The binder, an antibody Fv, covers a surface made mostly of loops, edged by strands and part of a helix, on the HMA domain of rat copper-transporting ATPase 1.

Target sequence: VLLKMRVEGMTCHSCTSTIEGKVGKLQGVQRIKVSLDNQEATIVYQPHLITAEEIKKQIEAVGFPAF

Starting design: VH: QVQLVQSGAEVKKPGSSVKVSCKASGGTSRKHYDSWVRQAPGQGLEYLGWITPVRGLTKYNEKFKGRVTITADKSTSTAYMELSSLRSEDTAVYYCARHLHSEKNPSFTLNYWGQGTMVTVSS VL: DVVMTQSPLSLPVTLGQPASISCRSSQSLQTSDGNNYLYWFQQRPGQSPRRLIYKASNRDSGVPDRFSGSGSGTDFTLKISRVEAEDVGVYYCMQNMEEPKTFGQGTKLEIK

Modelled complex:
Amino acid sequence: VLLKMRVEGMTCHSCTSTIEGKVGKLQGVQRIKVSLDNQEATIVYQPHLITAEEIKKQIEAVGFPAF
Amino acid sequence: QVQLVQSGAEVKKPGSSVKVSCKASGGTSRKHYDSWVRQAPGQGLEYLGWITPVRGLTKYNEKFKGRVTITADKSTSTAYMELSSLRSEDTAVYYCARHLHSEKNPSFTLNYWGQGTMVTVSS
Amino acid sequence: DVVMTQSPLSLPVTLGQPASISCRSSQSLQTSDGNNYLYWFQQRPGQSPRRLIYKASNRDSGVPDRFSGSGSGTDFTLKISRVEAEDVGVYYCMQNMEEPKTFGQGTKLEIK
């Protein structure tokens, strides 16, 4: 399943790497790509292993509001 | 086109505070960030910090040690920067700059600038 | 903080001649996907800064093709192939790899 989320507070490249590293390691997340220019995260995940809500919570735990 | 118009020049005493405004016109996106950059006379550019469009979160350059406060009023499309405990070293032109996210602006960083506001701190 | 060092700090150039400005960062600005988070700004006398180049080598809309950016990692160059009178001003490099964003000292381009 494809999920696109708007992510706030990403004003430099290191922010995107932090989110990708944290979320990319979650069980059920197959791919994540974070775009600084689009202020957006794109996630491919397995919905029987992880929910969109949990993915959102993990991004926010790094310090970036996600919508 | 987006236009950023800043408040007028200010002369301040050491120890006081200044609040500079930056009003946007020609755009209404909730997805823009408002950043502040300053330039002392004859010197280079120095980044102060930013405020996020939806949640209003801020992040500041730690060099200013809590003296800078950035706010925004969404209803008037105006951002503000307040610098407290002013010193003569704070004499500078203060610019607002906008990070505008759109498909027409393929690169996010500092792509629109206000005209600048001169703040002079003198005894 | 990432330190950005420009050279020269003053650059007198004859009209119609090329100009070259160097910018060096204290750490790599290149990511694993090959992007370099280095930006060039122009500030004409009495004006606000204007972004010229994003991600090291990409010209912004409306920037003349006589401006070009190159380099990667820690070493970057802005070139003007033939300097015109309107190019007078101060040029700044800036990194956006890490917060806080940091600028080079500026290079003042003058017509001699």

All structures and binding effects here are computed predictions, not laboratory measurements. HC and LC mark the binder's heavy and light chains, each numbered sequentially. Every substitution is made on the template, the best design so far.

## HC L57I

HC Leu57, in CDR-H2, rests against target Pro65. If we make L57I, do we lose affinity?

Result: No, predicted affinity is kept, and the template stays. Isoleucine also meets Pro65, so either hydrophobic shape seems to serve.

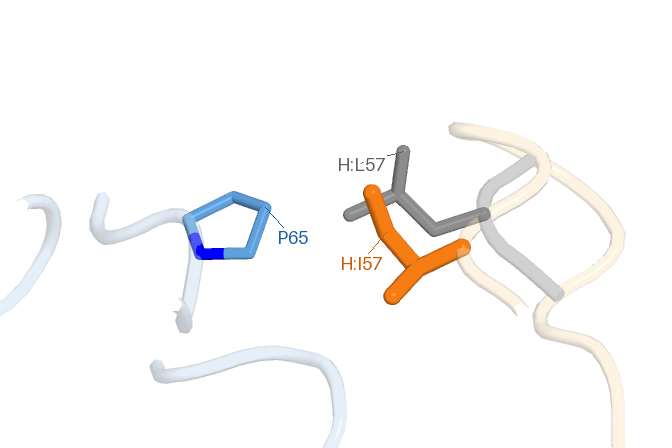
HC L57I beside target Pro65, with the old side chain gray, the new one orange and the target blue. Throughout, dashed lines are the polar contacts of just the one model drawn; only those that persist from model to model count as bonds in the text.

## HC Y33R

HC Tyr33, in CDR-H1, lies against target Gly9, Thr11 and Gln39, hydrogen-bonding to Gln39 and the Gly9 backbone. Will Y33R let the binder engage the target more strongly?

Result: No, less strongly, the prediction says. No reliable pose emerges, but flexible arginine probably cannot replace a ring that both packs and positions a hydroxyl.

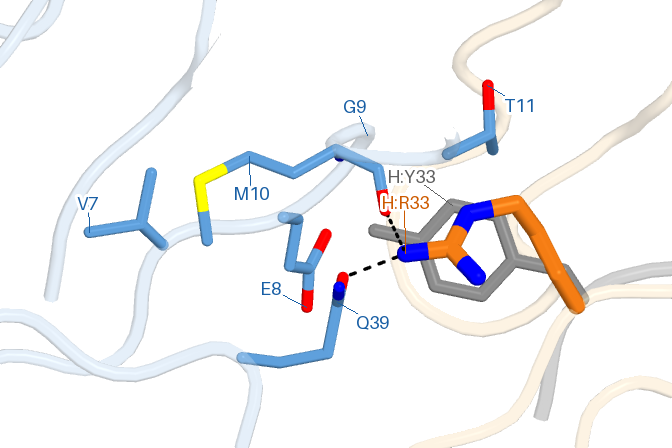
HC Y33R with target Gly9, Thr11, Gln39 and neighbors.

## LC E99Q

LC Glu99, in CDR-L3, hydrogen-bonds to target Thr11 and touches Cys12. Would E99Q disrupt binding?

Result: No, modelled binding looks undisturbed. Glutamine keeps both contacts, suggesting the charge is dispensable. LC Glu98 gains a hydrogen bond to target Ser14, while HC Thr52 and Arg55 lose theirs to target Glu8. The template stays.

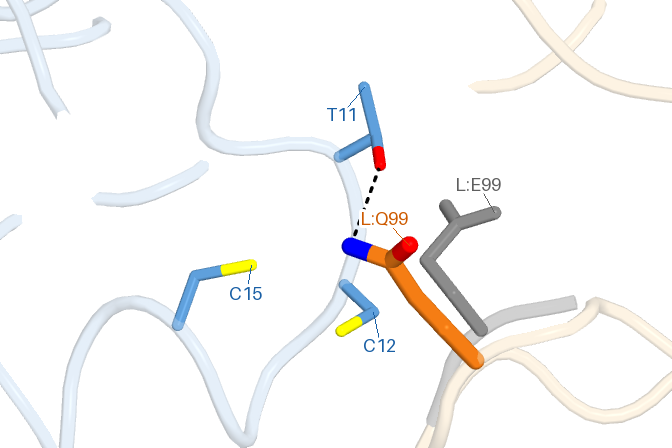
LC E99Q with target Thr11, Cys12 and Cys15.

## HC V54K

HC Val54, in CDR-H2, contacts target Glu8 and Phe67, its backbone hydrogen-bonding to Glu8. Does V54K hurt or help binding?

Result: Neither, in the prediction, so valine stays. Lysine only grazes Glu8, and HC Thr52 and Arg55 lose their bonds to it, suggesting this loop's arrangement is flexible.

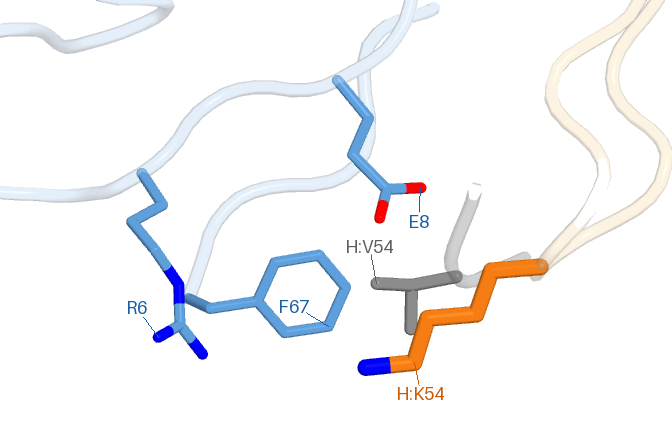
HC V54K with target Arg6, Glu8 and Phe67.

## HC H101L

HC His101, in CDR-H3, sits against target Asn38 and hydrogen-bonds to the backbone of Asp37 and Asn38. Would the H101L variant be a stronger or a weaker candidate?

Result: Weaker, it seems from the prediction. The pose is uncertain, but leucine's side chain cannot hydrogen-bond, a likely handicap against this polar loop.

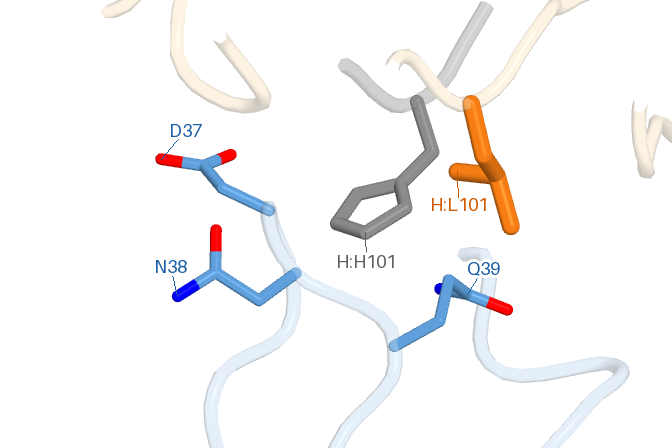
HC H101L with target Asp37, Asn38 and Gln39.

## LC N96T

LC Asn96, in CDR-L3, hydrogen-bonds to the target's Thr11 backbone, touches Cys12 and pairs backbone to backbone with His13. If we make N96T, do we lose affinity?

Result: Yes, predicted affinity falls, and the binder cannot be placed with confidence. Shorter, branched threonine may fail to reach the Thr11 backbone.

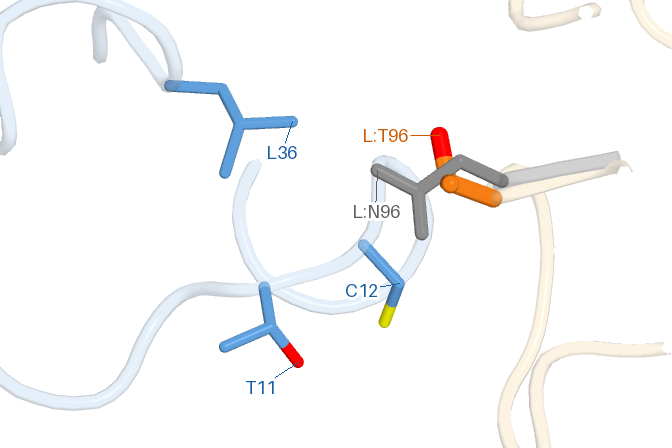
LC N96T with target Thr11, Cys12 and Leu36.

## HC W50R

HC Trp50, in CDR-H2, covers target Gly9 and Thr11 and hydrogen-bonds to the latter. Will W50R let the binder engage more strongly?

Result: No, about as strongly, as modelled, so tryptophan stays. Arginine lies against Thr11 and bonds to the Gly9 backbone, apparently an even trade.

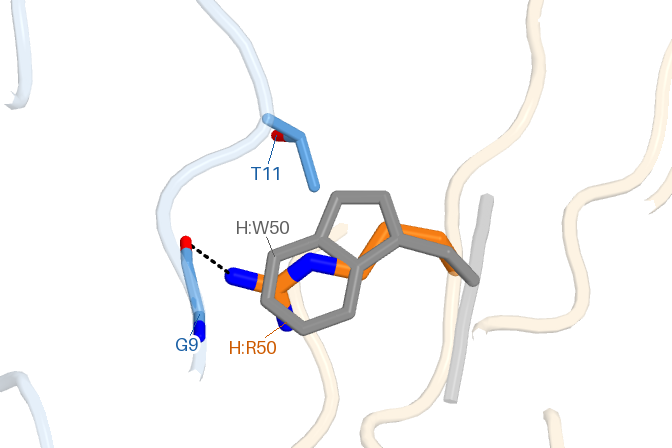
HC W50R with target Gly9 and Thr11.

## LC E99S

LC Glu99 reaches target Thr11 with a hydrogen bond and leans on Cys12. Would shortening it with E99S disrupt binding?

Result: No, computed binding looks undisturbed, though serine only brushes target Cys12 and Ser14. LC Glu98 again bonds to Ser14, perhaps compensating, while HC Thr52 and Arg55 lose bonds to target Glu8. The template is unchanged.

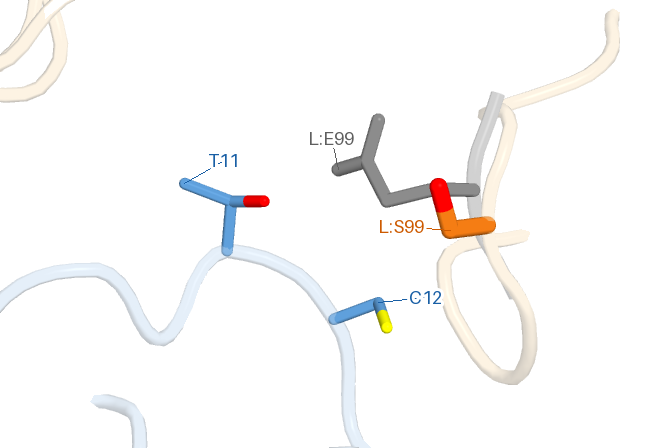
LC E99S with target Thr11 and Cys12.

## HC K31R

HC Lys31, in CDR-H1, lies against target Arg6. Does K31R hurt or help binding?

Result: It helps, by prediction, and this design becomes the template. Arginine keeps the contact despite bringing like charges close. Flat guanidinium groups can stack, which may outweigh the repulsion.

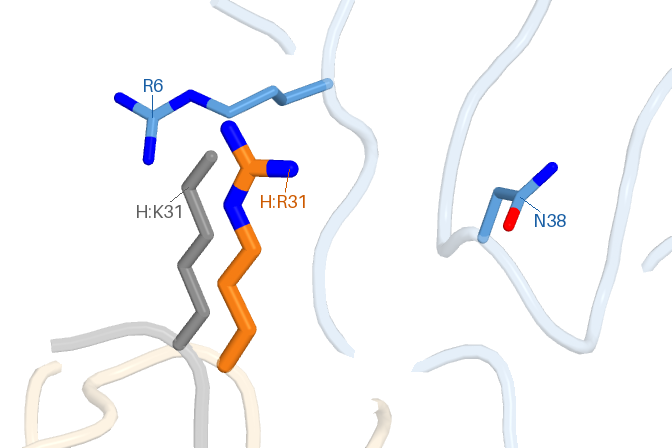
HC K31R with target Arg6 and Asn38.

## LC M97N

LC Met97, in CDR-L3, rests on target His13 and shares a backbone hydrogen bond with Ser14. Would M97N make a stronger or a weaker candidate?

Result: Neither; it is predicted to be equivalent, and methionine stays. Asparagine loses the His13 packing, but further backbone bonding to Ser14 may offset that.

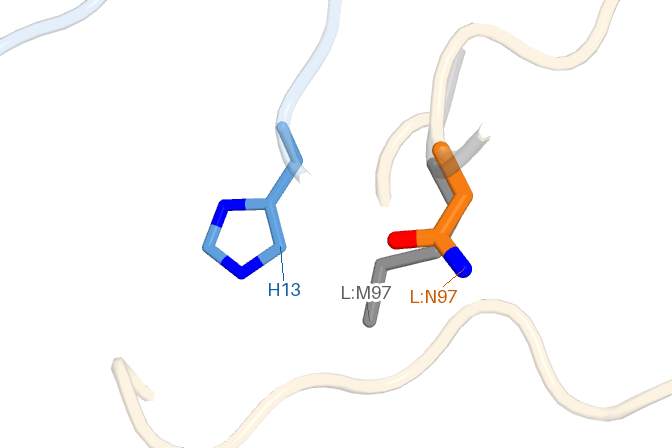
LC M97N with target His13.

## LC Y37R

LC Tyr37, in CDR-L1, packs against target His13 and Leu36. If we make Y37R, do we lose affinity?

Result: Yes, affinity is expected to fall. There is no trustworthy pose to inspect, but charged arginine probably suits these neighbors less well than an aromatic ring does.

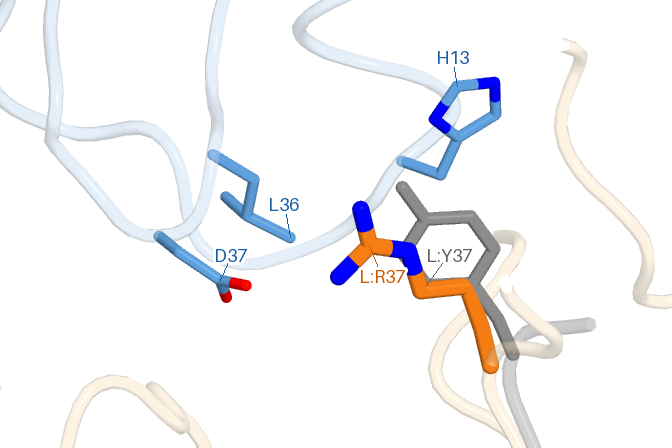
LC Y37R with target His13, Leu36 and Asp37.

## LC E98V

LC Glu98, in CDR-L3, only skims target Cys12 and Ser14. Will E98V let the binder engage more strongly?

Result: No, about as strongly in the prediction, so the template stays. Valine is equally peripheral, which probably explains the tolerance.

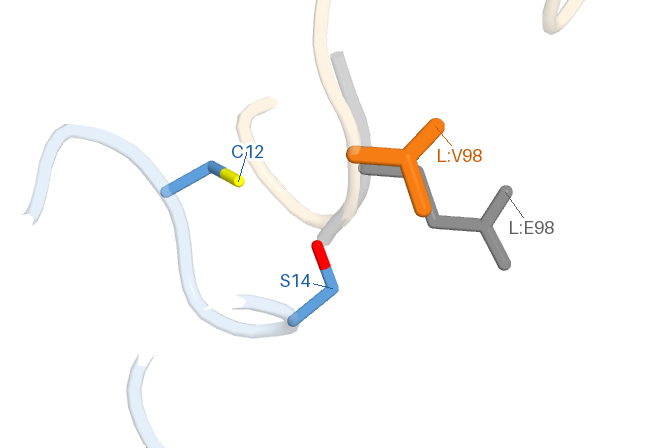
LC E98V with target Cys12 and Ser14.

## HC P106R

HC Pro106, in CDR-H3, scarcely reaches target Asp37. Would P106R disrupt binding?

Result: Yes, predicted binding is disrupted. Arginine also just grazes Asp37, so contacts do not explain the loss. Proline's rigidity may shape the loop.

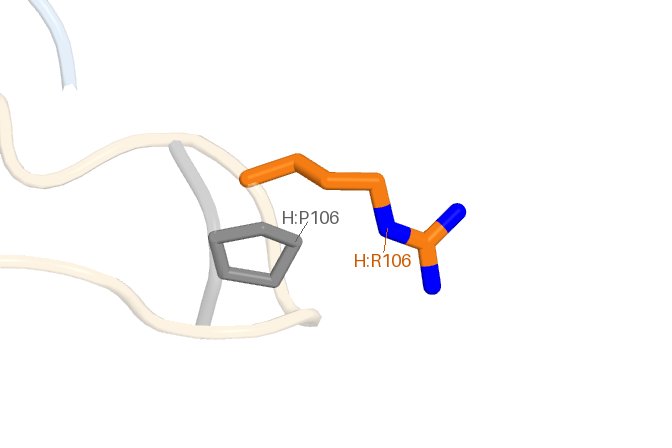
HC P106R, with no target residue near enough to draw.

## LC M97W

LC Met97 meets target His13 by packing and Ser14 through its backbone. Does M97W hurt or help binding?

Result: It helps predicted binding, and joins HC K31R in the template. Tryptophan keeps both contacts, and HC His101 gains a hydrogen bond to target Asn38. The broad indole may fit His13 better.

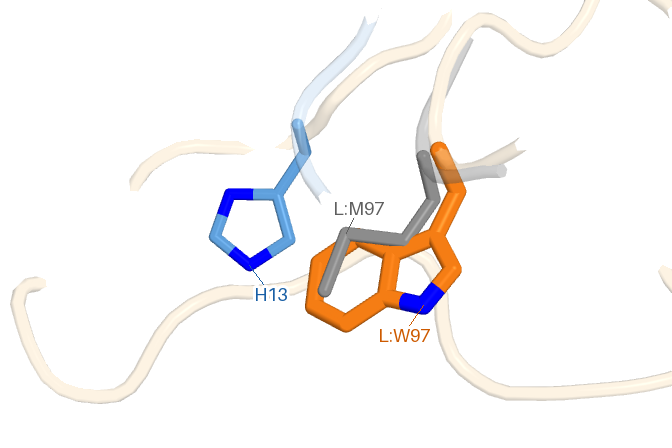
LC M97W with target His13.

## HC T52L

HC Thr52, in CDR-H2, touches target Glu8 and hydrogen-bonds to it. Would the T52L variant be a stronger or a weaker candidate?

Result: Far stronger, the prediction suggests, and it becomes the template. Leucine keeps the packing without the bond. HC Arg31 gains a salt bridge to Glu8, HC Tyr33 bonds to the target's Met10 backbone, and HC Arg55 approaches like-charged target Arg6. Greater bulk may seat the neighboring residues better.

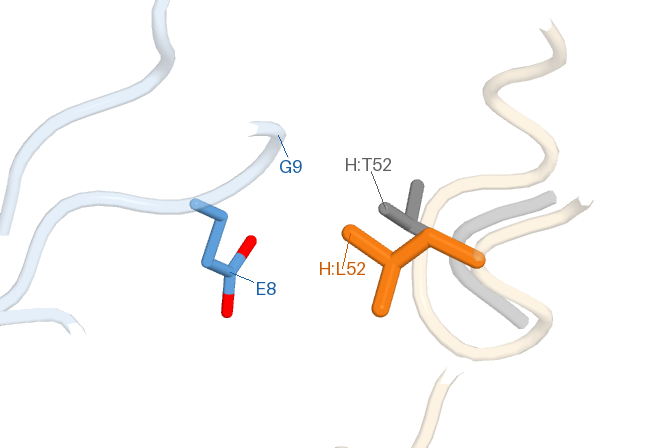
HC T52L with target Glu8 and Gly9.

## LC Y37Q

LC Tyr37 spans target His13 and Leu36. If we make Y37Q, do we lose affinity?

Result: Yes, computed affinity falls. Glutamine keeps His13 but misses Leu36, and LC Asp33 loses its salt bridge to target Lys33, although LC Trp97 gains contact with target Ser14. The ring seems necessary to cover both neighbors.

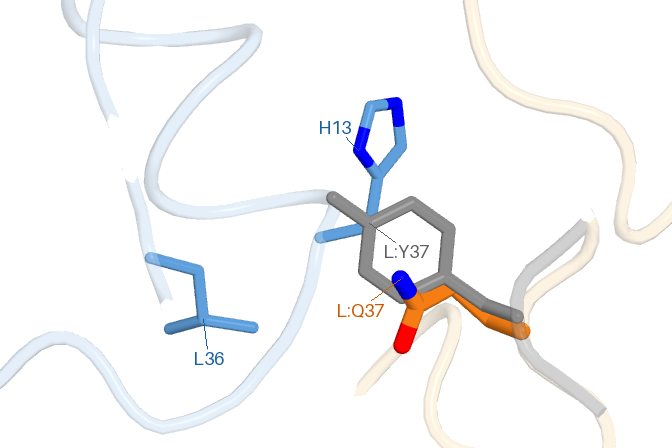
LC Y37Q with target His13 and Leu36.

## HC P106I

HC Pro106 makes only glancing contact with target Asp37. Will P106I let the binder engage more strongly?

Result: No, less strongly, as modelled. Isoleucine is just as marginal, but HC His101 trades its Asp37 packing and Asn38 bond for contact with target Gln39, and HC Tyr33 loses its bond to target Met10. This again suggests that proline organizes the loop.

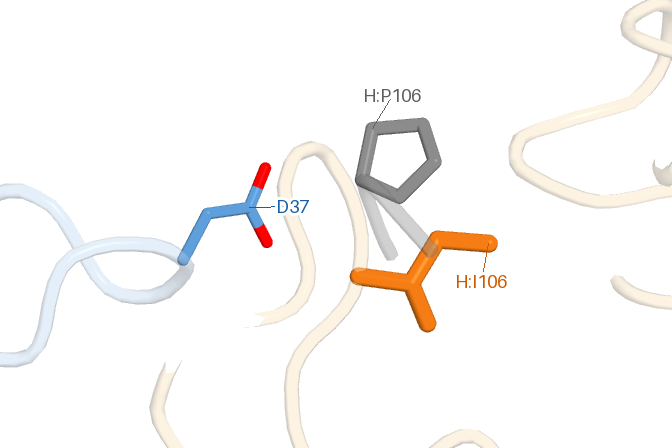
HC P106I near target Asp37, with the old binder laid onto the new pose.

## HC L52Y

HC Leu52 rests against target Glu8. Would L52Y disrupt binding?

Result: No, predicted binding looks undisturbed, and leucine stays. Tyrosine packs and hydrogen-bonds with Glu8, while HC His101 loses its bond to target Asn38 and LC Tyr37 leaves target Leu36. Bulk may matter more here than hydrogen bonding.

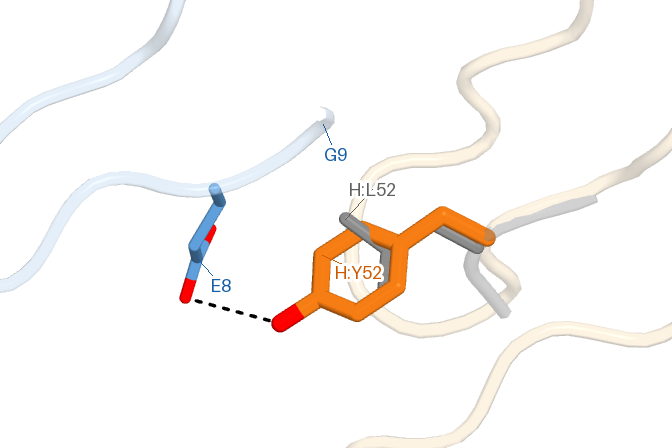
HC L52Y with target Glu8 and Gly9.

## What the target wants

The best design carries HC K31R/T52L and LC M97W. It is predicted to bind far better than the start, with a confidently modelled interface.

Final design: VH: QVQLVQSGAEVKKPGSSVKVSCKASGGTSRRHYDSWVRQAPGQGLEYLGWILPVRGLTKYNEKFKGRVTITADKSTSTAYMELSSLRSEDTAVYYCARHLHSEKNPSFTLNYWGQGTMVTVSS VL: DVVMTQSPLSLPVTLGQPASISCRSSQSLQTSDGNNYLYWFQQRPGQSPRRLIYKASNRDSGVPDRFSGSGSGTDFTLKISRVEAEDVGVYYCMQNWEEPKTFGQGTKLEIK

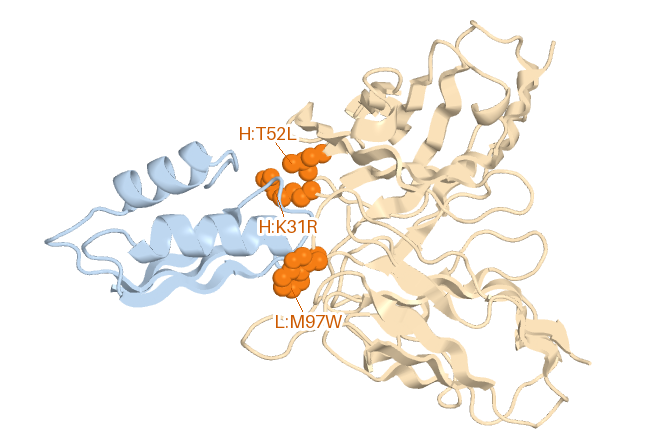
The whole complex, target pale blue and binder pale orange, with HC K31R/T52L and LC M97W as orange spheres.

The predictions favor aromatic rings at key contacts: HC Tyr33 over target Gly9, Thr11 and Gln39, LC Tyr37 across target His13 and Leu36, and LC Trp97 on His13. They also favor polar side chains that hydrogen-bond to the target's loops, LC Asn96 at Thr11 and HC His101 at Asn38. Near target Arg6 and Glu8, they prefer arginine at HC 31 and a bulky residue, leucine or tyrosine, at HC 52.

HC 50, 54 and 57 and LC 98 and 99 tolerate the substitutions tried, without predicted gain. The predictions argue against replacing HC Tyr33 or LC Tyr37 with flexible polar side chains, giving up the hydrogen-bonding groups of HC His101 or LC Asn96, and removing HC Pro106, which appears to matter even though it hardly meets the target.